# Nanobody substitutions against a Tautonia nitrogen assimilation regulatory protein

Target, nitrogen assimilation regulatory protein from Tautonia: MRTLLSDPEGADASSGNSPPFILLVDDDPTGRQAIACLLLDAGMRCVAVGSGDEALDLCGDRIPRLVITDLCMPGLDGRGLGLRLRARFPTLGLILITAESLDDSQLGELRHTFDDVQRKPVDCVRFLDRVCHLAD

Starting nanobody, numbered sequentially along the chain: QVQLQESGGGLVQPGGSLRLSCAASGFTFSLRFMRWYRQAPGEEREFVAFINLSGSIINYADSVKGRFTISRDNGKNTLYLQMNSLKPEDTAVYFCVALNLFRPGSWGQGTQVTVSS

The predicted pose of the binder on its target:
């Protein structure tokens, strides 16, 4: 794991640049808070927003190291968000999480856009291992 | 507050073995990535070993591969480093580190390992 082999010492030599972050996108406040707390407990900073449009606006200002998005959201949904982010930032890590039951064909299609697709509730160990790997 | 306390260091002859322990408290140990680093006098800190949350992914520095084994016991909130076939070059203060992504890690106080005849 590249990120874990290069311990990020001195990240707060904090000369006024915003620190790197993970962007979490979920319109459900309860689900959003649960994932945000899991990340924080694992020592991982995140910024959480409630819509795909908010996520795009934020990426216009500051590019996150990784985006974690729910699939089903009003307006710009997770698939639409992922397609736009992949087109603009081809190497940006993208994880999709969803409560939806998806068949193998649907999962395969989503994996063309997303580096990982996981169902809620996430397996905490597997989820955090993937987050750390992709946020590198 | 993250608290890490290393122990198990000491003086050992070349070819000998030591087992280091790192007792952790003040955080959810099972959800934190852990590393061992070492620092010899006058040198910069050097990566030694890494272990993920479950212990299923482990990486070593080339200089210790095959001689050192990192492990963790999430039930006891303890990280371990088994050091075999010790060499004088392994003389250093050894630190356990709880990773913080994008921020400096949380470090223990260190334990001295001295390999000398």
């Amino acid at each position: 794991m590249r990120t874990l082999l290069s311990d990020p010492e001195g990240a707060d030599a904090s000369s006024g640049n915003s620190p790197p972050f993970i962007l979490l996108v979920d319109d459900d406040p309860t689900g959003r808070q649960a994932i945000a707390c899991l990340l924080l407990d694992a020592g991982m900073r995140c910024v959480a927003v409630g819509s795909g449009d908010e996520a795009l606006d934020l990426c216009g200002d500051r590019i996150p190291r990784l985006v974690i998005t729910d699939l089903c959201m009003p307006g710009l949904d997770g698939r639409g968000l992922g397609l736009r982010l992949r087109a603009r930032f081809p190497t940006l890590g993208l994880i999709l999480i969803t409560a939806e039951s998806l068949d193998d064909s649907q999962l395969g299609e989503l994996r063309h856009t997303f580096d990982d697709v996981q169902r809620k509730p996430v397996d905490c160990v597997r989820f955090l291992d993937r987050v750390c790997h992709l946020a590198d | 507050q993250v608290q890490l306390q290393e122990s198990g260091g000491g003086l050992v002859q070349p070819g000998g073995s030591l087992r280091l322990s790192c007792a952790a408290s003040g955080f959810t140990f099972s959800l934190r990535f852990m590393r061992w680093y070492r620092q010899a006098p006058g040198e910069e800190r050097e990566f030694v070993a890494f272990i993920n949350l479950s212990g299923s992914i482990i990486n070593y520095a080339d200089s210790v591969k095959g001689r050192f084994t990192i492990s963790r016991d999430n039930g006891k909130n303890t990280l371990y480093l088994q050091m075999n076939s010790l060499k004088p070059e392994d003389t250093a203060v050894y630190f356990c580190v709880a990773l913080n992504l994008f921020r400096p890690g949380s470090w223990g106080q260190g334990t001295q390992v001295t390999v000398s005849s």

All structures here, and all judgments of whether a change raises, lowers or preserves binding, are computed rather than measured.

## CDR1, its neighbours and the target helices

Round 1 changes the binder by L31Y+F33R, and the prediction is a large impairment of binding. In the starting design, binder L31 rests against target L128, and binder F33 against target M44 and C132. The variant cannot be placed reliably, so its contacts are unknown. Putting a charge on that nonpolar patch may be costly, but neither substitution is tested alone.

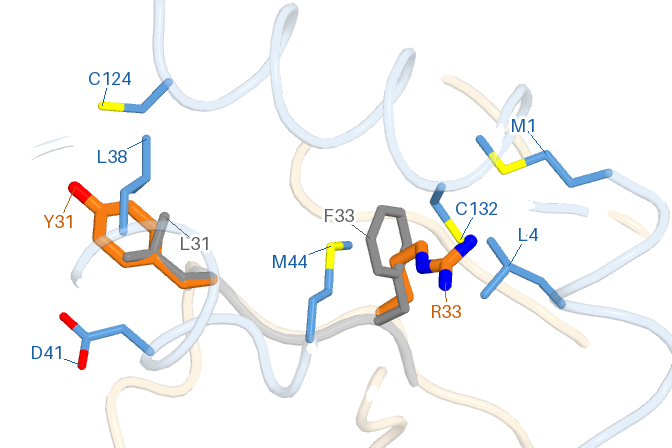
L31Y+F33R overlaid on the starting pose, with old side chains gray, new ones orange and target residues, including L38, M44 and C132, blue. Throughout, dashed lines are the polar contacts of just the one model drawn; the description keeps to bonds found in a majority of the models.

In round 2, the L31Y+L53F variant is modelled as a much weaker binder than the parent, the best design so far and still the starting one. The parent's L53, in CDR2, touches target V125 and shares target L128 with binder L31. Enlarging both leucines to aromatics might crowd this helix, though there is no dependable pose to check.

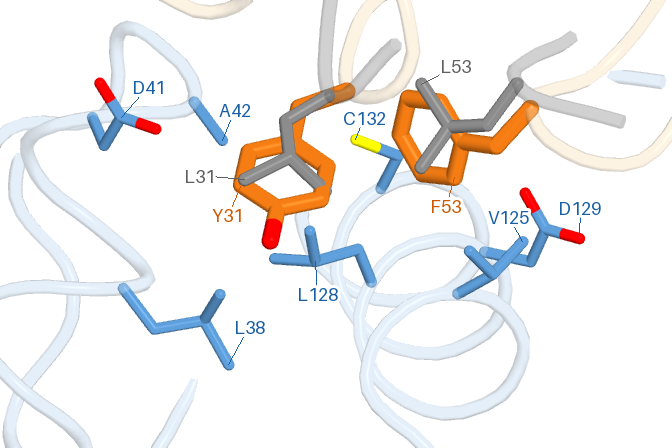
L31Y+L53F with target L38, A42, V125, L128 and C132.

With F33T+R103Y in round 3, the binder's hold is predicted to loosen sharply. Binder R103 sits near target R45, so tyrosine should relieve a repulsion between positive charges. Threonine, however, offers far less surface than the binder's F33 ring for covering target M44 and C132. The complex is too uncertain to show which change matters.

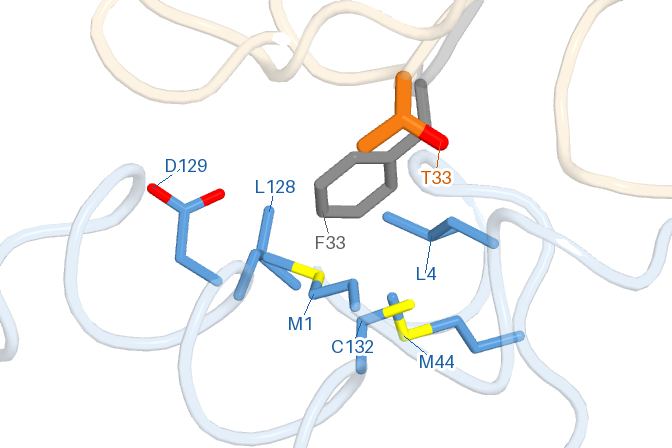
F33T overlaid on the parent's pose, near target M44, L128 and C132.

Round 4 tries F33I+R103Y, and predicted binding again goes far down, with no trustworthy pose. Isoleucine keeps binder position 33 hydrophobic, so that property alone does not rescue the pair. Both isoleucine and threonine branch close to the backbone and may fit poorly, or the shared R103Y may be responsible.

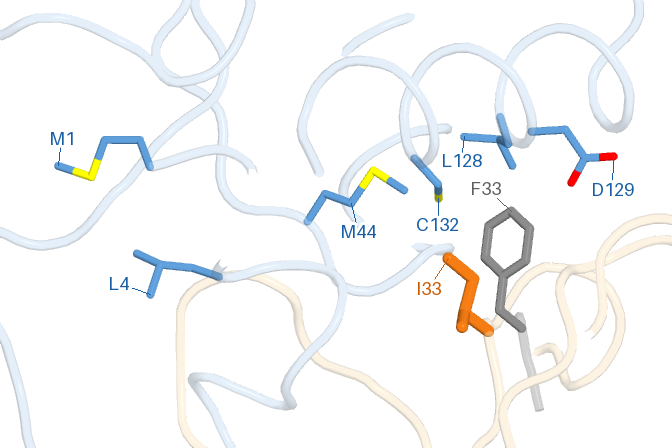
F33I beside target M44, L128, D129 and C132.

The L31Y+N100G variant of round 5 is a stronger predicted binder and becomes the parent. Where binder L31 reached only target L128, Y31 also meets L38, A42 and C124, spanning the neighbouring helices. In CDR3, G100 only grazes the target, as N100 did, but binder L101 gains a backbone hydrogen bond to target R45, and binder F102 adds target I22 and A135. Binder F33 loses target M44, binder R35 loses target L5, and binder N52 gives up its hydrogen bond to target D129.

Since L31Y also appeared in losing pairs, tyrosine is no guarantee. Glycine may let CDR3 settle in a way that accommodates the larger ring.

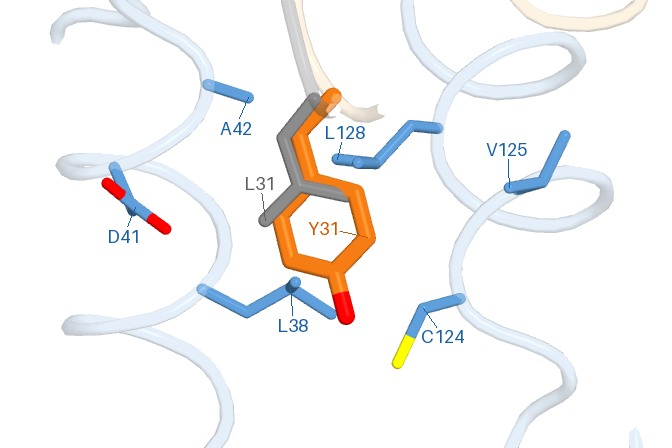
L31Y among target L38, A42, C124 and L128.

## CDR3 and the target's G43 to R45 loop

Round 6 applies Y31H+L101E, and a severe impairment is predicted. The parent's L101 pairs its backbone with target G43 and R45 and lays its side chain on target L4 and M44. Glutamate would bring a charge into that greasy spot, while histidine would offer the helices a smaller, more polar ring. Both explanations are inferences, as the variant has no reliable placement.

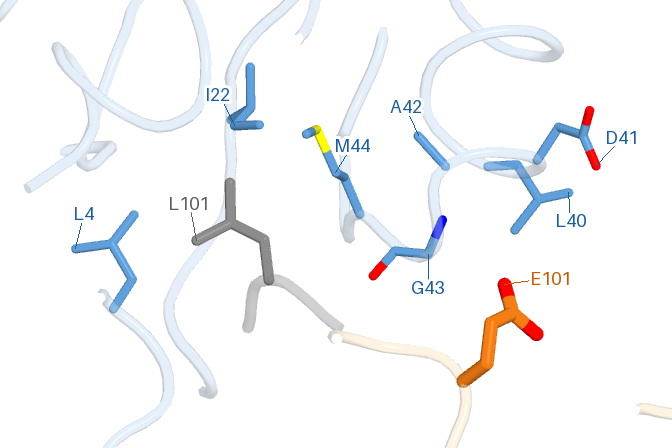
L101E overlaid on the parent's pose, near target L4, G43 and M44.

Modelled with the target, round 7's L101G+F102L variant seems a far weaker binder. Binder F102 normally nestles among target P20, F21, I22, R45, R65 and A135. No credible pose emerges, but deleting one side chain and replacing the adjacent ring plausibly strips away much of CDR3's packing.

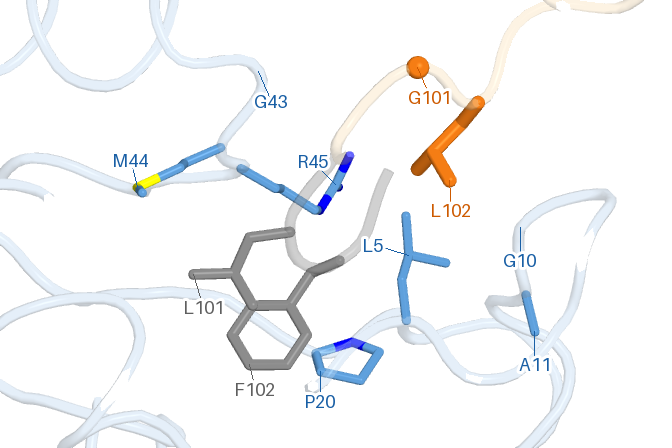
L101G+F102L overlaid on the parent's pose, near target P20, G43, M44 and R45.

Given F33R+R103L in round 8, the hold is expected to tighten greatly, and this variant is the new parent. Binder F33 lay against target D129 and C132; R33 keeps C132 and forms salt bridges with target E9 and D136. Binder L103 retains R103's contacts with target M44 and R45 and adds G43, without setting a positive charge beside R45. The pose moves too: binder Y31 reaches target D41, binder R32 trades contact with target G43 for a hydrogen bond to the A42 backbone, and binder F102 gains a backbone hydrogen bond to target R45.

F33R was part of a large loss in round 1, so its value probably depends on context, here G100 and L103.

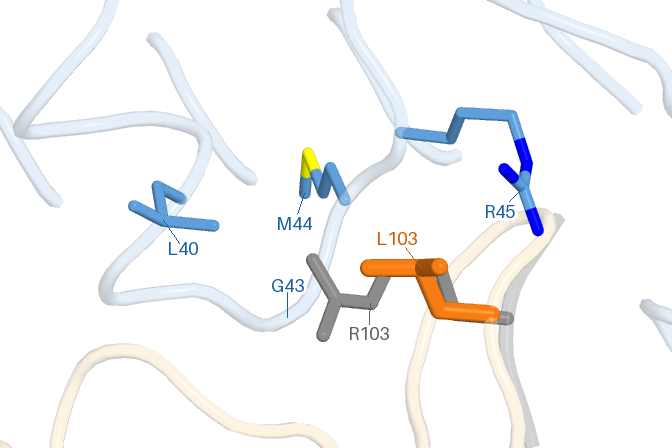
R103L beside target L40, G43, M44 and R45.

## The rim and the central contacts

In round 9, T28H+P104E sends computed binding far down. Binder T28 hydrogen-bonds to target D41, whereas H28 merely brushes it. Binder P104 grazed target D7, and E104 finds no lasting partner. Losing the short hydroxyl's bond, or proline's restraint on the loop, could account for the drop.

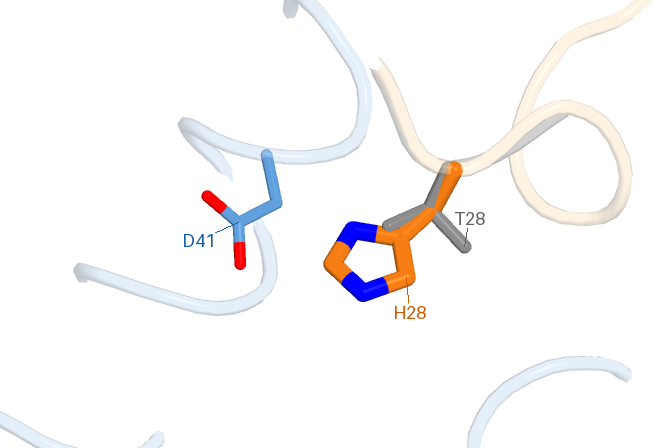
T28H next to target D41.

Round 10's L101W+F102T variant is predicted to bind far more weakly than the parent. Tryptophan may be too bulky where binder L101 lies close along target G43 to R45, and threonine cannot cover the surface that binder F102 occupies around target P20 and F21. The modelling leaves the new contacts unresolved.

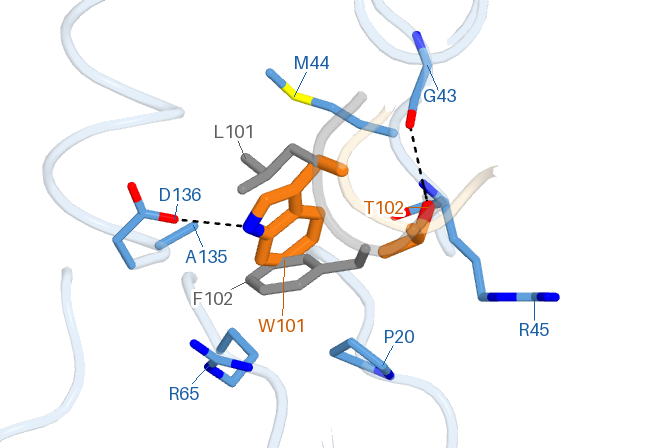
L101W+F102T with target P20, M44, R45, R65 and A135.

The predicted consequence of T28R+R33K in round 11 is greatly weakened binding. Binder R28 touches target D41 but lacks threonine's hydrogen bond, and forms no salt bridge despite the opposite charges. Binder K33 keeps target C132 and the bridge to E9 but loses D136, perhaps because lysine lacks arginine's broad charged group. The pose shifts, and a new bridge from binder R35 to target D7 evidently does not compensate.

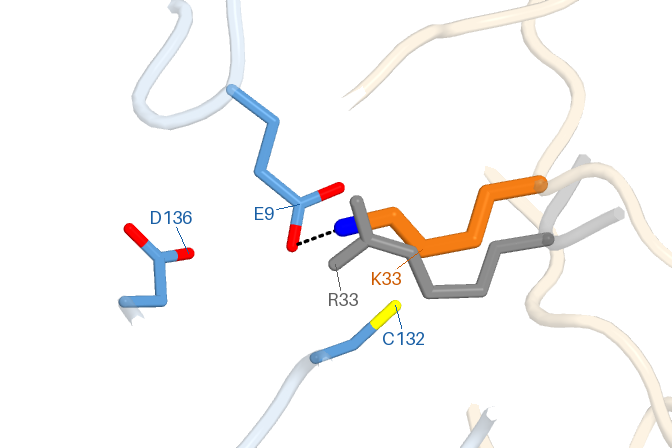
R33K with target E9, C132 and D136.

Round 12 alters the binder by R35T+L99S, and a large computed impairment follows. Binder R35 contacts target P8 and forms a salt bridge with E9, while binder L99 only skims target E9 and A42. Threonine cannot keep that bridge, and serine might support CDR3 less well, but no pose is firm enough to confirm either idea.

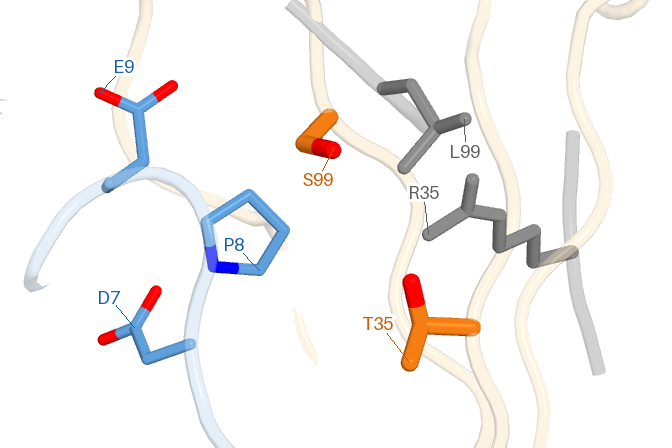
R35T+L99S near target D7, P8 and E9.

The S30D+L103P variant of round 13 looks much weaker in the modelling. Binder S30 hardly meets target V125, whereas binder L103 lies along target G43, M44 and R45. Proline could distort the backbone just beside the hydrogen bonds of binder L101 and F102. Without a settled pose, a cost from the new aspartate cannot be excluded.

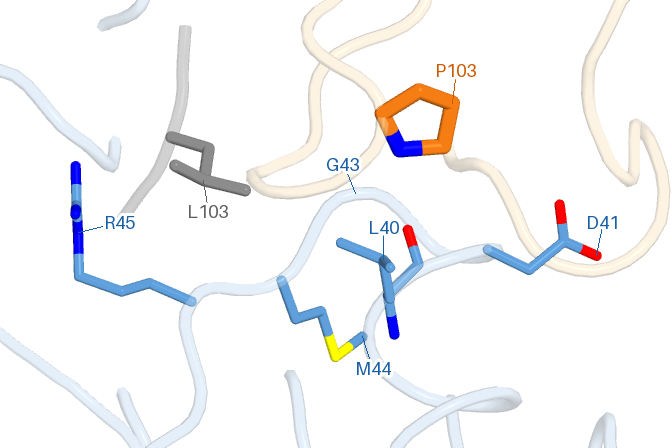
L103P overlaid on the parent's pose, near target G43, M44 and R45.

With F27Y+F102A in round 14, the predicted grip loosens drastically. Binder F27 has only glancing contact with target D41. The likelier cause is alanine, which removes the binder's F102 ring from target P20, F21, I22, R65 and A135, although the variant's own arrangement is uncertain.

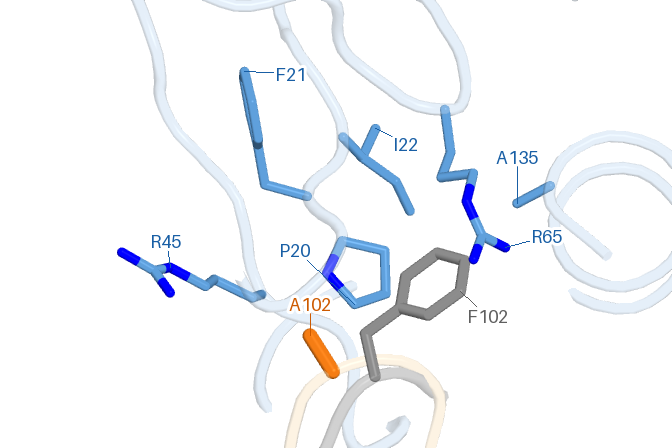
F102A with target P20, F21, I22, R45, R65 and A135.

## The CDR3 flanks and the helix around target C132

Under F27L+G105T in round 15, predicted binding falls steeply. Binder F27 and G105 lightly touched target D41 and D7, respectively, and neither replacement keeps a steady contact. The binder shifts, its L101 reaching target D136 while its T28 loses the hydrogen bond to target D41. Residues with little direct contact may still matter by positioning their neighbours.

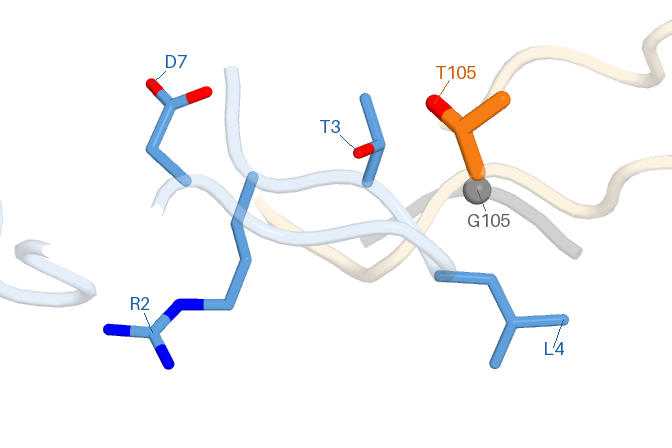
G105T near target R2, T3, L4 and D7.

Round 16's L53F+G105D variant is a stronger predicted binder than the parent and replaces it. Binder F53 keeps leucine's contacts with target V125 and L128 and extends along the helix to D129 and C132. Binder D105 has no stable partner, where glycine grazed target D7. In the shifted pose, binder R32 gains a hydrogen bond to the target's D41 backbone, and binder L101 reaches target C132.

The ring's wider coverage is an appealing explanation, but L53F was in a losing pair in round 2. It may need the intervening substitutions, and G105D could contribute indirectly.

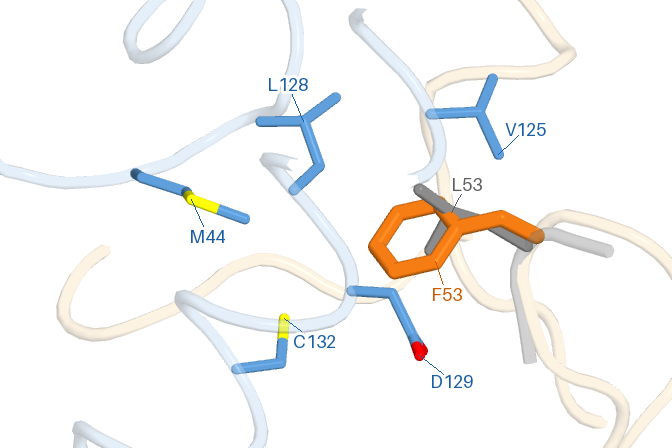
L53F with target V125, L128, D129 and C132.

The expected consequence of R33H+G100E in round 17 is much weaker binding. In this parent, binder R33 rests on target C132, with its earlier salt bridges no longer evident, and binder G100 just skirts target A42 and G43. Histidine shortens the reach at 33, and glutamate adds bulk and charge where glycine's flexibility may be needed. No convincing pose is available to separate these effects.

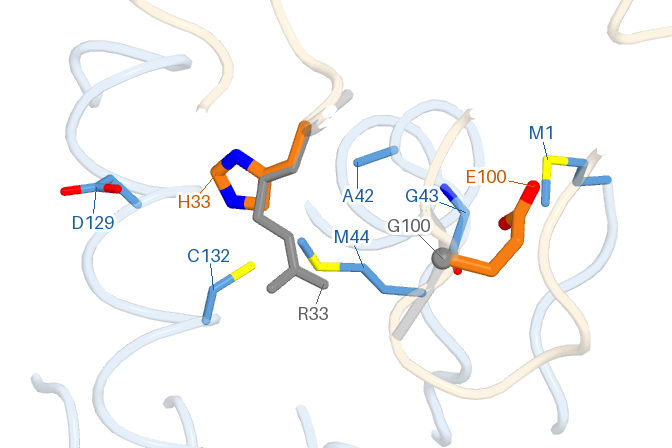
R33H+G100E overlaid on the parent's pose, near target A42, G43, M44 and C132.

## The whole interface

The best design is that of round 16, carrying L31Y+F33R+L53F+N100G+R103L+G105D. It is predicted to bind far better than the start, and its interface is modelled with confidence.

Final sequence: QVQLQESGGGLVQPGGSLRLSCAASGFTFSYRRMRWYRQAPGEEREFVAFINFSGSIINYADSVKGRFTISRDNGKNTLYLQMNSLKPEDTAVYFCVALGLFLPDSWGQGTQVTVSS

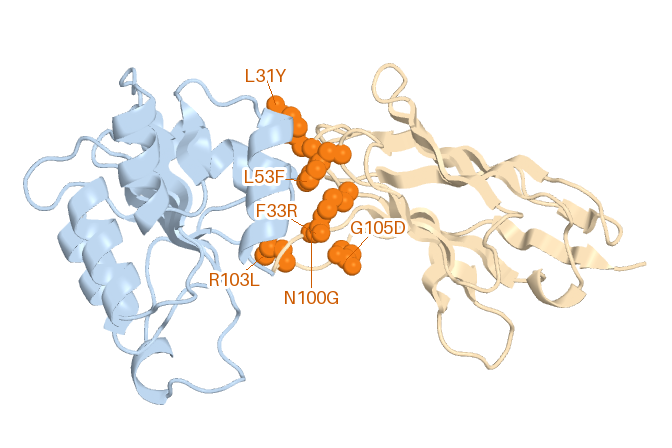
The final complex, with the target pale blue, the binder pale orange and side chains that differ from the start as orange spheres.

The predictions favor a CDR3 that runs along target G43 to R45, held by backbone hydrogen bonds from binder L101 and F102. They favor leucines at binder 101 and 103 against target M44, glycine at 100, and phenylalanine at 102 against target P20, F21, I22, R65 and A135.

On the helices, the preference in this background is for aromatics: binder Y31 across target L38, A42, C124, V125 and L128, and binder F53 along V125 to C132. Polar support comes from binder T28 bonding to target D41, and from binder R32 bonding to the backbone of D41 and A42. Arginine suits binder 33, beside target C132, when G100 and L103 accompany it.

The predictions argue against shrinking binder F102, making 101 charged, tiny or very bulky, placing proline at 103, or giving up the T28 hydrogen bond. Every substitution came paired with another, so these preferences describe combinations, and a residue that fares poorly in one background can still belong in a better one.